A nanobody against a clostridial ribonuclease P protein

Our target was the protein component of ribonuclease P from Clostridia, possibly just one domain of it: MKNALKREKDFNYVFNKGKRVGCRTLTMVYAKSNELKVGFCVSKKHGKAVKRNYVKRVLRSAFHEYSKTLGDYYIAFIPKIRDTYCLKEISKDMQYLFSKENLFK

Our starting binder was this nanobody: EVQLVESGGGVVQPGGSLRLSCAASGSISSINAMAWYRQAPGKQRELVALIGRYGFTFSADSVKGRFTISRVNAKDTVYLQMNSLRPEDTALYYCYMVPLENPDDVDYWGQGTLVTVSS

Computed backbone of the complex, before any changes:
């Protein structure tokens, strides 16, 4: 995935300096930066490997819809614990969070 | 490939209304997020409104409550209804289609349609 937030120091920066905002399906933590990078924090709490991969795929697909319209931020998404993860709901919640925090450019 | 053609711009008085249209050629507009951007002389291009594939919309604070984006997937067309126009809304308005994740990363922009709000 292009724009992936991968390095431990970049995750540490976002979690230590970033603003945390939540909604029904997601928590978003973000900080201003010189480029757009995104990470999807899916853990064993979200399910077994197959489910975790599915959740990551949904998050990635939803994020891509907006990526070219966002400003330069490091963003980490932490999905809430749920039985099911629907692309439409996740897309709606991402758009809500981006709008609420004025991350569109 | 895709071409985006805007129309509907013109000269209006403050308080007037315009409806911009963006017609997309090609088969992919129904699954892309679509947006309107504008650029006034000497200023940076700014996002005006966005509509996602599921119909969820966003409008910039400067136009919220006055501008409404919509789409008709059967016609591959996106609209921007602009009400209560102000002189500061004067700009060249561009239609933008967000590229799909796995195809080419080529941005698709229209040529723009000029909106002039005369005081």
């Amino acid at each position: 995935m292009k724009n992936a937030l991968k390095r431990e120091k970049d995750f540490n920066y976002v979690f230590n300096k970033g603003k945390r905002v939540g909604c029904r399906t997601l928590t978003m933590v973000y900080a201003k930066s010189n480029e757009l990078k995104v990470g999807f924090c899916v853990s064993k709490k979200h399910g077994k490997a197959v489910k975790r991969n599915y959740v990551k795929r949904v998050l990635r697909s939803a994020f891509h819809e907006y990526s070219k319209t966002l400003g330069d931020y490091y963003i980490a998404f932490i999905p809430k614990i749920r039985d099911t993860y629907c692309l439409k709901e996740i897309s709606k919640d991402m758009q809500y969070l981006f709008s609420k925090e004025n991350l569109f450019k | 490939e895709v071409q985006l053609v805007e129309s509907g711009g013109g000269v209006v008085q403050p308080g007037g209304s315009l409806r911009l249209s963006c017609a997309a050629s090609g088969s992919i507009s129904s699954i892309n997020a679509m947006a309107w951007y504008r650029q006034a002389p000497g200023k940076q291009r700014e996002l005006v409104a966005l509509i996602g594939r599921y119909g969820f919309t966003f409008s910039a604070d400067s136009v919220k409550g006055r501008f409404t984006i919509s789409r008709v997937n059967a016609k591959d067309t996106v609209y921007l209804q602009m009400n209560s126009l102000r002189p500061e809304d004067t700009a060249l308005y561009y239609c933008y289609m967000v590229p799909l994740e796995n195809p080419d990363d080529v941005d698709y922009w229209g040529q723009g349609t000029l909106v002039t709000v005369s005081s």

Residues were numbered sequentially along each chain, without an antibody numbering scheme. Every structure and binding effect here was computed, and none was measured.

The site was mostly helical. On the target, His64, Glu65, Tyr66 and Lys68 formed one stretch, Leu87, Lys88, Ser91, Lys92, Gln95 and Ser99 formed another, and Phe104 lay in a loop near the chain's end. The binder's CDR1 and CDR3 met the first stretch, while CDR2 reached all three regions. Each step made one or two swaps in the working design, meaning the best binder so far.

Step 1. It seemed that Arg53Asn and Glu101Asn together were highly unfavorable to predicted binding. Arg53, in CDR2, had rested against the target's Glu65 and hydrogen-bonded to it through the backbone, while Glu101 in CDR3 only grazed the target's His64. The variant had no reliable pose. Losing a positive charge beside a glutamate was a plausible cause, though the swaps were not separated. We kept the starting design.

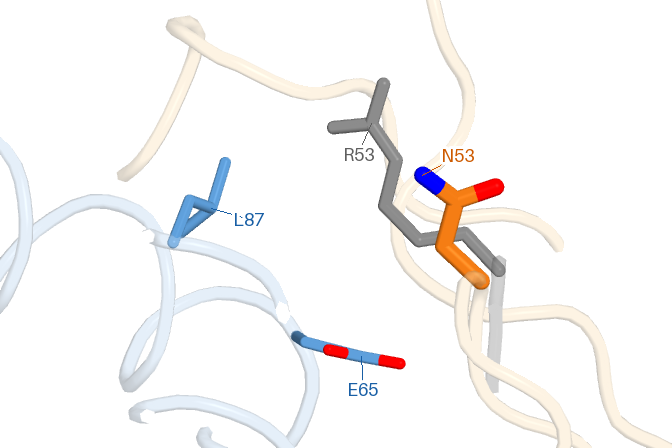
Arg53Asn near the target's Glu65 and Leu87, with the old side chain gray, the new one orange and target residues blue. Only one of the repeated predictions is pictured each time, with dashes for its possible hydrogen bonds; the text counts only contacts that most of the models share.

Step 2. Leu50Val and Phe58Asp in the binder: likely a far poorer binder, by prediction. Both original CDR2 side chains had leaned on the target's Phe104, with Leu50 also meeting its Tyr66 and Phe58 its Ser99. No dependable pose emerged. Shortening one greasy side chain and charging the other probably left that aromatic patch poorly covered, and we dropped the pair.

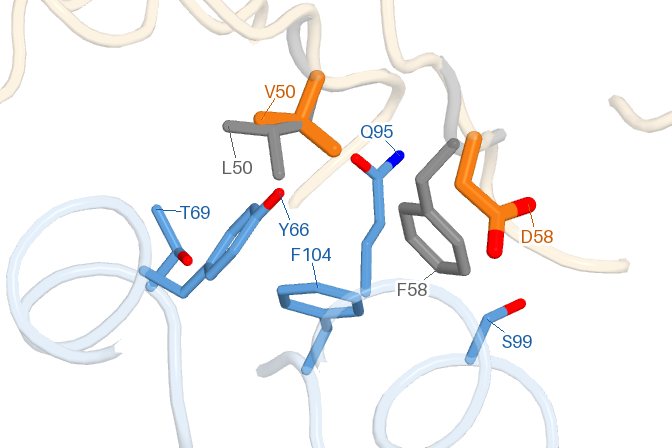
Leu50Val and Phe58Asp, laid onto the earlier design's pose, with the target's Tyr66, Ser99 and Phe104.

Step 3. In the Phe58His variant, the modelled interaction was strengthened. Histidine kept the packing against the target's Ser99 and Phe104 and added a hydrogen bond to that serine. A flat ring with polar nitrogens apparently suited a spot offering both an aromatic neighbor and a hydroxyl. Although the binder's Pro99 and Leu100 lost backbone bonds to the target's His64, this became the working design.

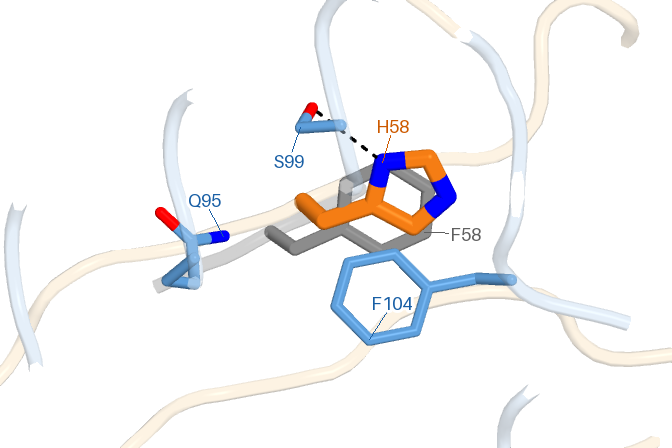
Phe58His beside the target's Gln95, Ser99 and Phe104.

Step 4. Asp105Tyr, placed in the working design, seemed inconsequential for predicted binding. This CDR3 aspartate had only brushed the target's Lys68, and tyrosine found no lasting partner. There was apparently little to lose here, and Asp105 stayed.

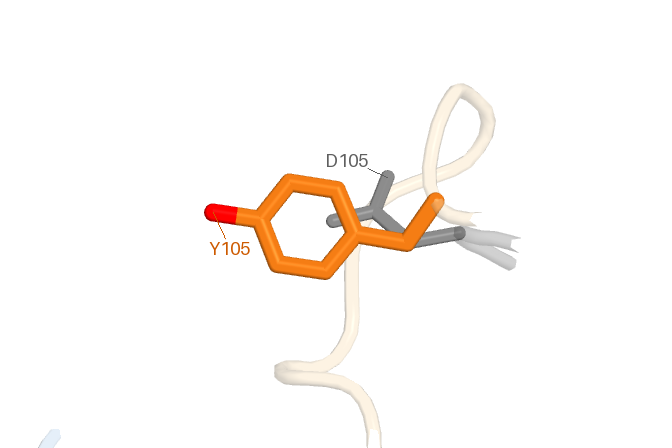
Asp105Tyr, with no target residue close enough to be drawn.

Step 5. Asn32Leu and Phe56Thr in the binder: predicted to bind far better. In CDR1, Asn32 had lacked a steady partner, whereas leucine settled against the target's Glu65, and neighboring Ala33 gained a backbone bond to that glutamate. In CDR2, threonine kept phenylalanine's packing on the target's Lys92 and bonded to its Gln95 through both backbone and side chain, while the binder's Thr57 lost its own bond there. Either swap could have driven the gain, and we carried both forward.

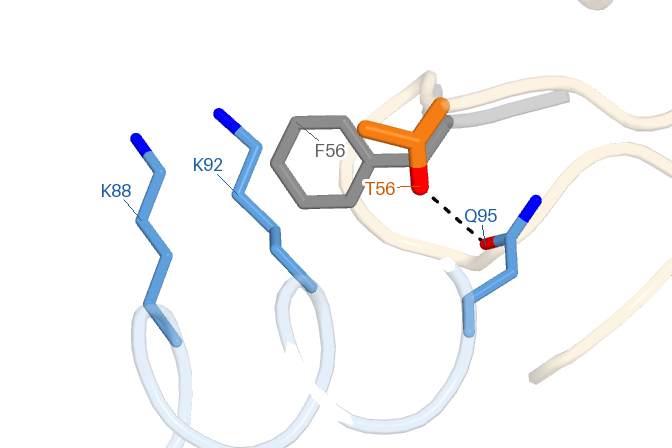
Phe56Thr among the target's Lys88, Lys92 and Gln95.

Step 6. With Leu32Phe and His58Arg, the computed interaction was greatly weakened. Phe32 no longer held against the target's Glu65, and Ala33 lost its bond there. Arg58 still lay on the target's Ser99 and Phe104, but without the hydrogen bond. New contacts elsewhere did not compensate, suggesting that extra bulk was no substitute for fit. We kept neither.

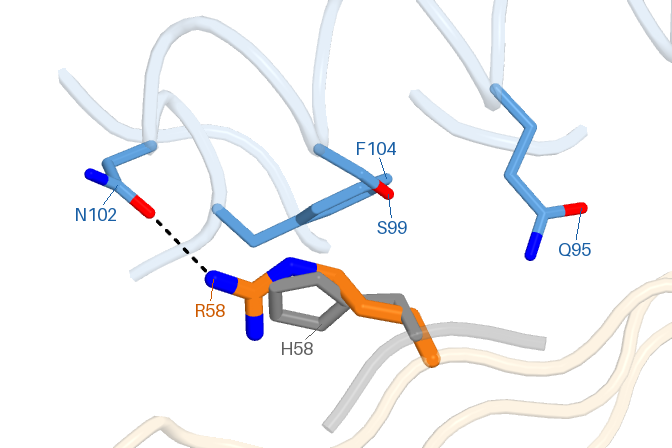
His58Arg near the target's Ser99, Asn102 and Phe104.

Step 7. Arg53Lys with Tyr54Gly seemed strongly unfavorable to modelled binding. Tyr54, in CDR2, had lain across the target's Lys88, Ser91 and Lys92. Glycine removed that whole side chain, while lysine kept the charge at 53 but changed its shape. The variant could not be placed with confidence, so the blame remained unassigned, and we discarded it.

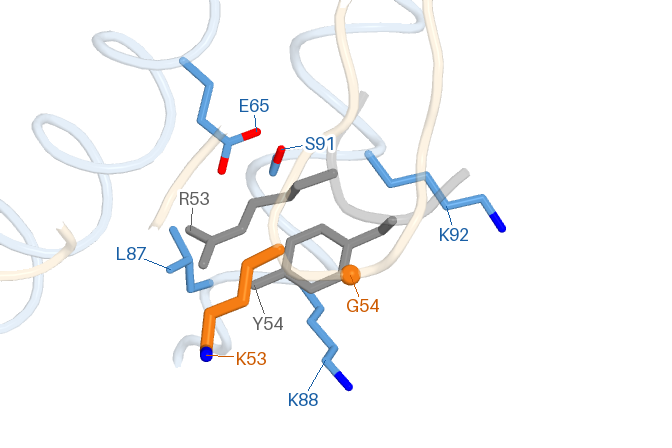
Arg53Lys and Tyr54Gly with the target's Glu65, Lys88, Ser91 and Lys92.

Step 8. Leu32Met and Tyr96Arg in the binder: likely a poorer binder, as computed. Methionine scarcely reached the target's Glu65, and Ala33's bond again disappeared. In CDR3, Arg96 traded tyrosine's packing on the target's Thr69 for a bond to the backbone of its Lys68, while the binder's Pro103 and Asp104 left the target's His64. The lost packing may have outweighed the new bond. The working design stood.

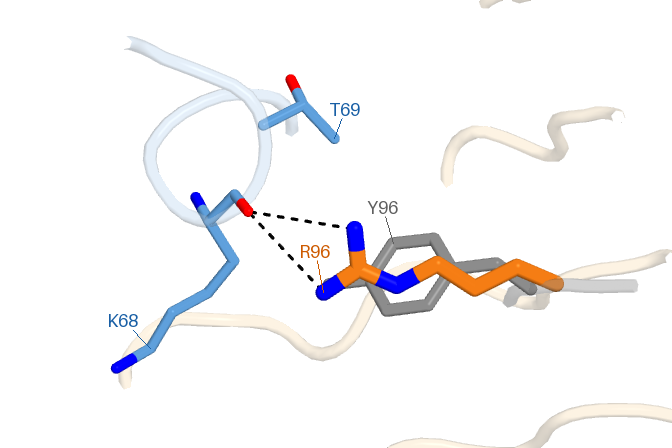
Tyr96Arg beside the target's Lys68 and Thr69.

Step 9. In the Val98Met and Val106Thr variant, the predicted interaction was roughly preserved. Both CDR3 valines had been marginal contacts. The longer Met98 packed on the target's His64 and Lys68, while Thr106 had no steady partner. The binder's Asp105 gained a salt bridge to that lysine, but Pro103 and Asp104 lost contacts. Gains and losses apparently cancelled, and we adopted neither swap.

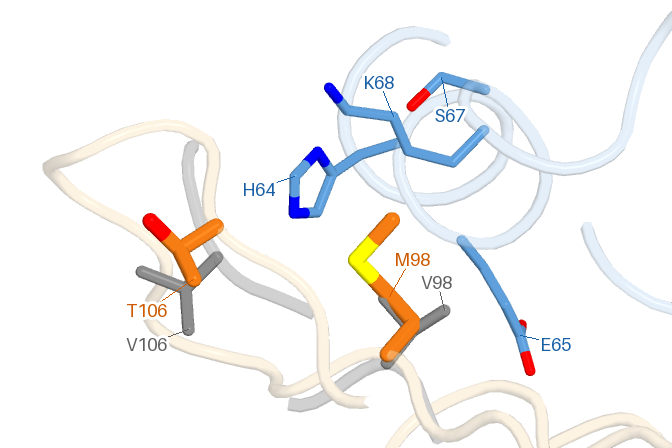
Val98Met and Val106Thr near the target's His64, Glu65, Ser67 and Lys68.

Step 10. Gly52Lys together with Tyr96Glu appeared highly unfavorable to computed binding. Gly52, in CDR2, had sat just within reach of the target's Glu65, Tyr66 and Gln95, perhaps leaving no room for lysine. Glutamate at 96 removed the ring that had met the target's Thr69. No credible pose was available to test either explanation, and the pair was dropped.

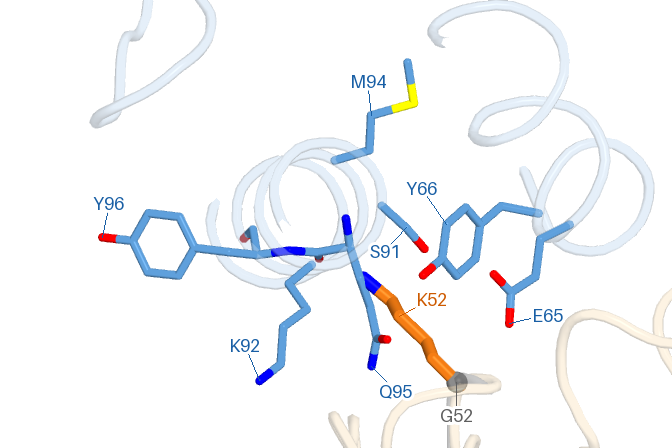
Gly52Lys, laid onto the earlier design's pose, among target residues including Glu65, Tyr66 and Gln95.

Step 11. Arg53Asp and Pro103Tyr in the binder: expected to bind much more poorly. The first swap put a negative charge where arginine had met the target's Glu65. The second replaced a rigid CDR3 proline that had rested on the target's His64. Repulsion or an altered loop could explain the lack of a settled pose. We kept the working design.

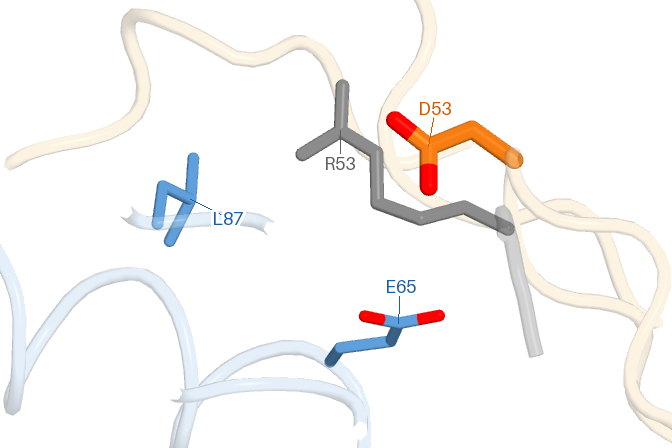
Arg53Asp near the target's Glu65 and Leu87.

Step 12. With Ala33Thr and Tyr54Phe, the modelled interaction was weakened. Thr33 bonded to both the backbone and side chain of the target's Glu65, replacing alanine's packing and backbone bond. Phe54 kept tyrosine's partners and added the target's Leu87. However, the binder's Leu50 came off the target's Tyr66 and Thr69, so local gains may have cost the neighboring fit. We took neither swap.

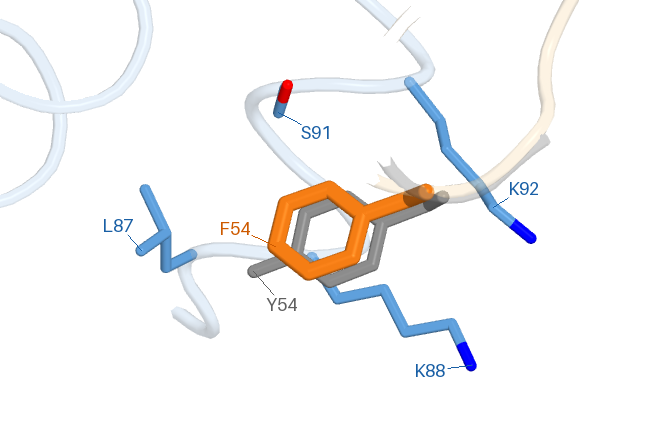
Tyr54Phe with the target's Leu87, Lys88, Ser91 and Lys92.

Step 13. It seemed that Val98Arg and Asp107Ser, placed in the working design, favored predicted binding. Where valine had hardly made contact, Arg98 packed on the target's His64 and Lys68 and hydrogen-bonded to its Ser67 and to His64's backbone and side chain. Ser107, also in CDR3, largely gave up aspartate's packing on that lysine, and the binder's Pro103 and Asp104 lost contacts. Methionine had packed similarly without a net gain, so arginine's bonds plausibly mattered, though it was never tested alone. Both swaps went forward.

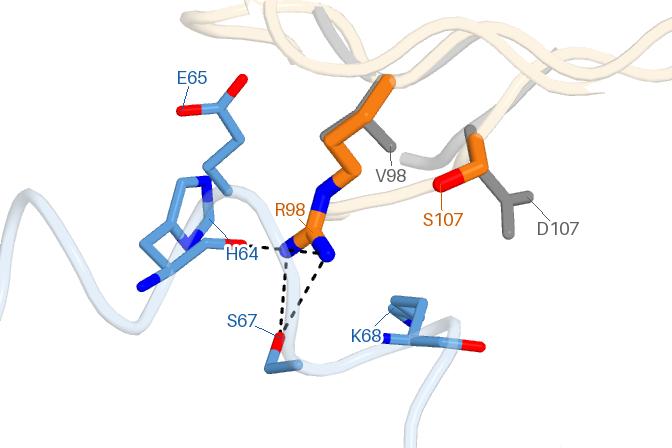
Val98Arg and Asp107Ser beside the target's His64, Glu65, Ser67 and Lys68.

Step 14. Tyr54Asp in the binder: a far poorer binder, by prediction. Aspartate barely reached the target's Lys88, Ser91 and Lys92, and the binder's Thr56 lost its packing on Lys92 and its side-chain bond to the target's Gln95. An acid might have looked attractive near two lysines, but this lone swap suggested that covering their long hydrocarbon stems mattered more. Tyr54 stayed.

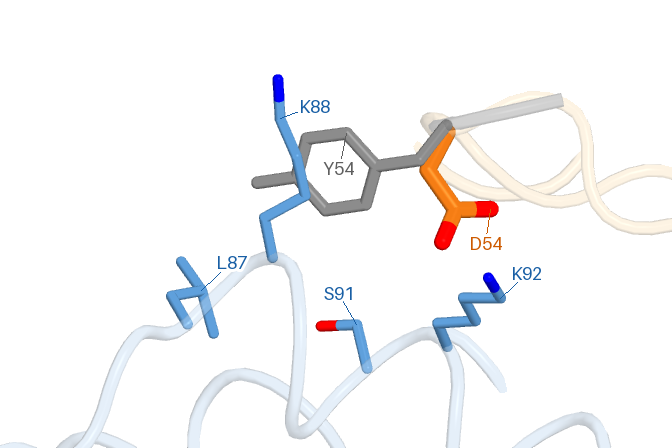
Tyr54Asp among the target's Leu87, Lys88, Ser91 and Lys92.

Step 15. In the Leu32Asn and Thr56Asp variant, the computed interaction was weakened. Asparagine this time kept contact with the target's Glu65. Asp56 formed a salt bridge with the target's Lys92 but gave up both bonds to its Gln95. That looked like a poor trade, although the swap at 32 may have contributed. We dropped both.

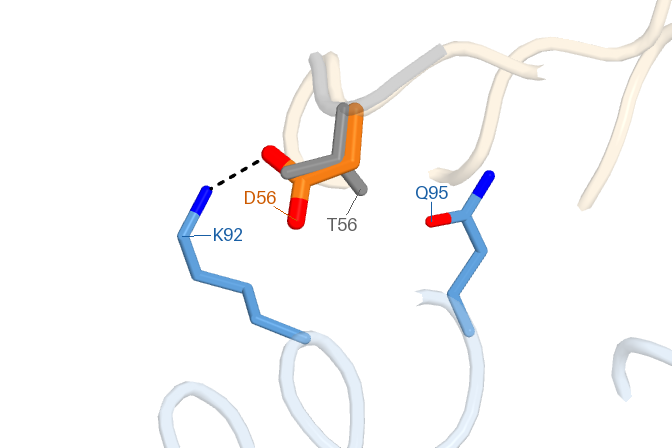
Thr56Asp beside the target's Lys92 and Gln95.

Step 16. Arg53Trp with Tyr54Phe seemed very unfavorable to predicted binding. In this working design, Arg53 also formed a salt bridge with the target's Glu65. Tryptophan kept only the backbone bond, losing both bridge and packing. Phe54 again retained its partners and added the target's Leu87, which pointed suspicion toward position 53. Neither swap was kept.

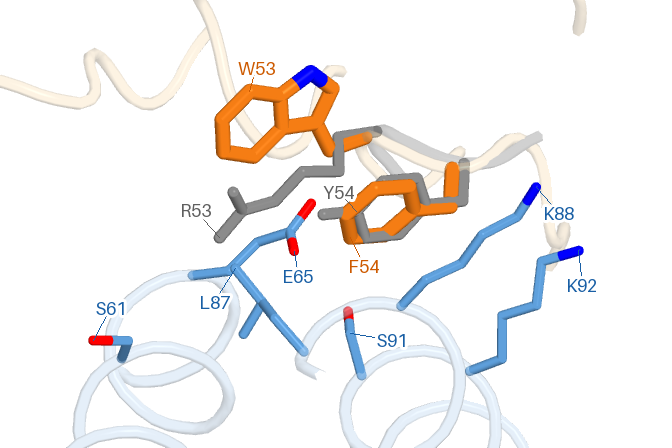
Arg53Trp and Tyr54Phe with target residues including Glu65, Leu87 and Lys92.

Step 17. Leu50Phe and Arg53Lys in the binder: expected to bind far less well. Phe50 met the same target residues as leucine, namely Tyr66, Thr69, Gln95 and Phe104. Lys53, despite its charge, kept only the backbone bond to the target's Glu65, and the binder's Ala33 lost that glutamate altogether. Arginine's shape may have mattered, or the larger ring may have shifted the fit. The working design stood.

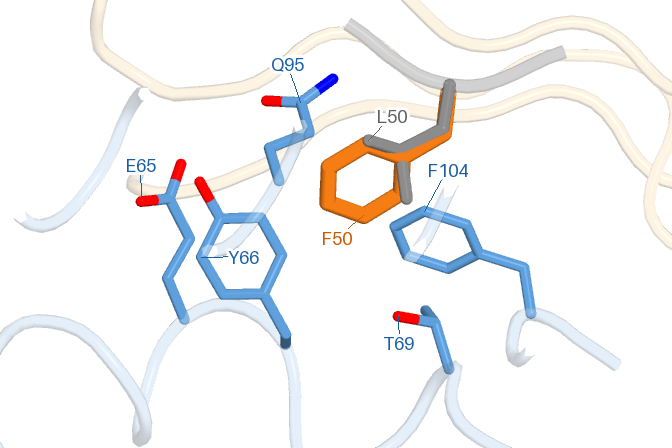
Leu50Phe with the target's Glu65, Tyr66, Thr69, Gln95 and Phe104.

Step 18. With Arg53Asn and Tyr54Gln, the modelled interaction was weakened. Asn53 lost the salt bridge and packing at the target's Glu65, though the binder's Arg98 now touched it. Gln54 still lay on the target's Lys88 and Lys92 and bonded to its Ser91. That retained coverage might explain why the loss was smaller than with aspartate at 54. We set the pair aside.

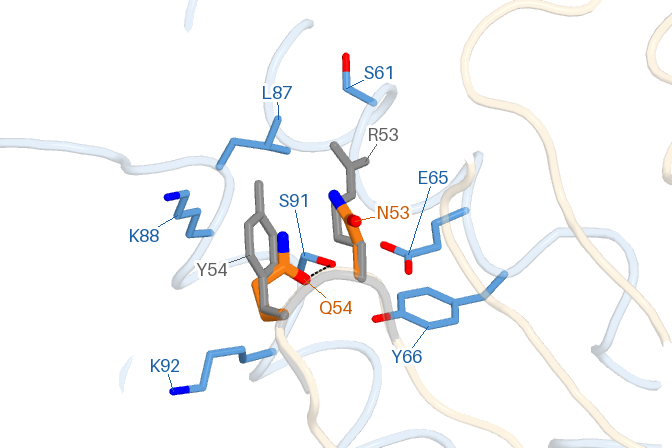
Arg53Asn and Tyr54Gln with target residues including Glu65, Lys88, Ser91 and Lys92.

The best design overall came from step 13 and carried Asn32Leu, Phe56Thr, Phe58His, Val98Arg and Asp107Ser. It had a confidently modelled interface and was predicted to bind far better than the start: EVQLVESGGGVVQPGGSLRLSCAASGSISSILAMAWYRQAPGKQRELVALIGRYGTTHSADSVKGRFTISRVNAKDTVYLQMNSLRPEDTALYYCYMRPLENPDDVSYWGQGTLVTVSS

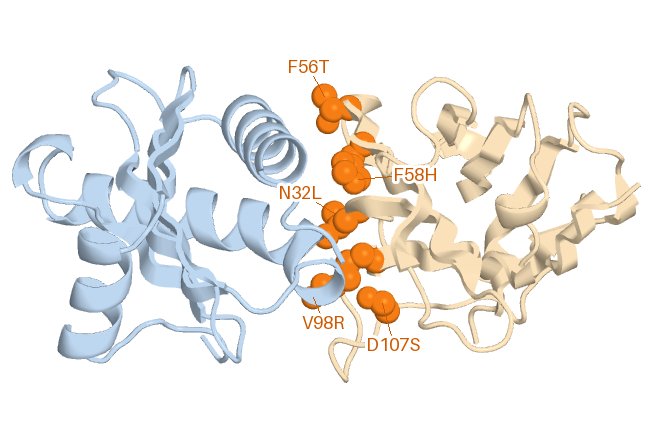
The final complex, with the target pale blue, the binder pale orange and the side chains that differ from the start as orange spheres.

So what did this target want? The predictions favored surrounding its Glu65 with the binder's Leu32, a small Ala33 and Arg53. Along the other helical stretch, they favored a side chain at 54 large enough to cover the target's Lys88 and Lys92, preferably tyrosine, and a small hydrogen-bonding threonine at 56 for its Gln95. At the target's Phe104, they favored leucine at 50 and histidine at 58, whose polar ring also engaged the target's Ser99. In CDR3, they favored Tyr96 against the target's Thr69, and a long hydrogen-bond donor, Arg98, reaching its His64 and Ser67.

The predictions argued against replacing Arg53, even with lysine, against crowding position 52, and against trading packing or hydrogen bonds for an acid near the target's lysines. Only the preferences for His58 over phenylalanine and Tyr54 over aspartate were isolated by single swaps, and the rest were inferred from pairs.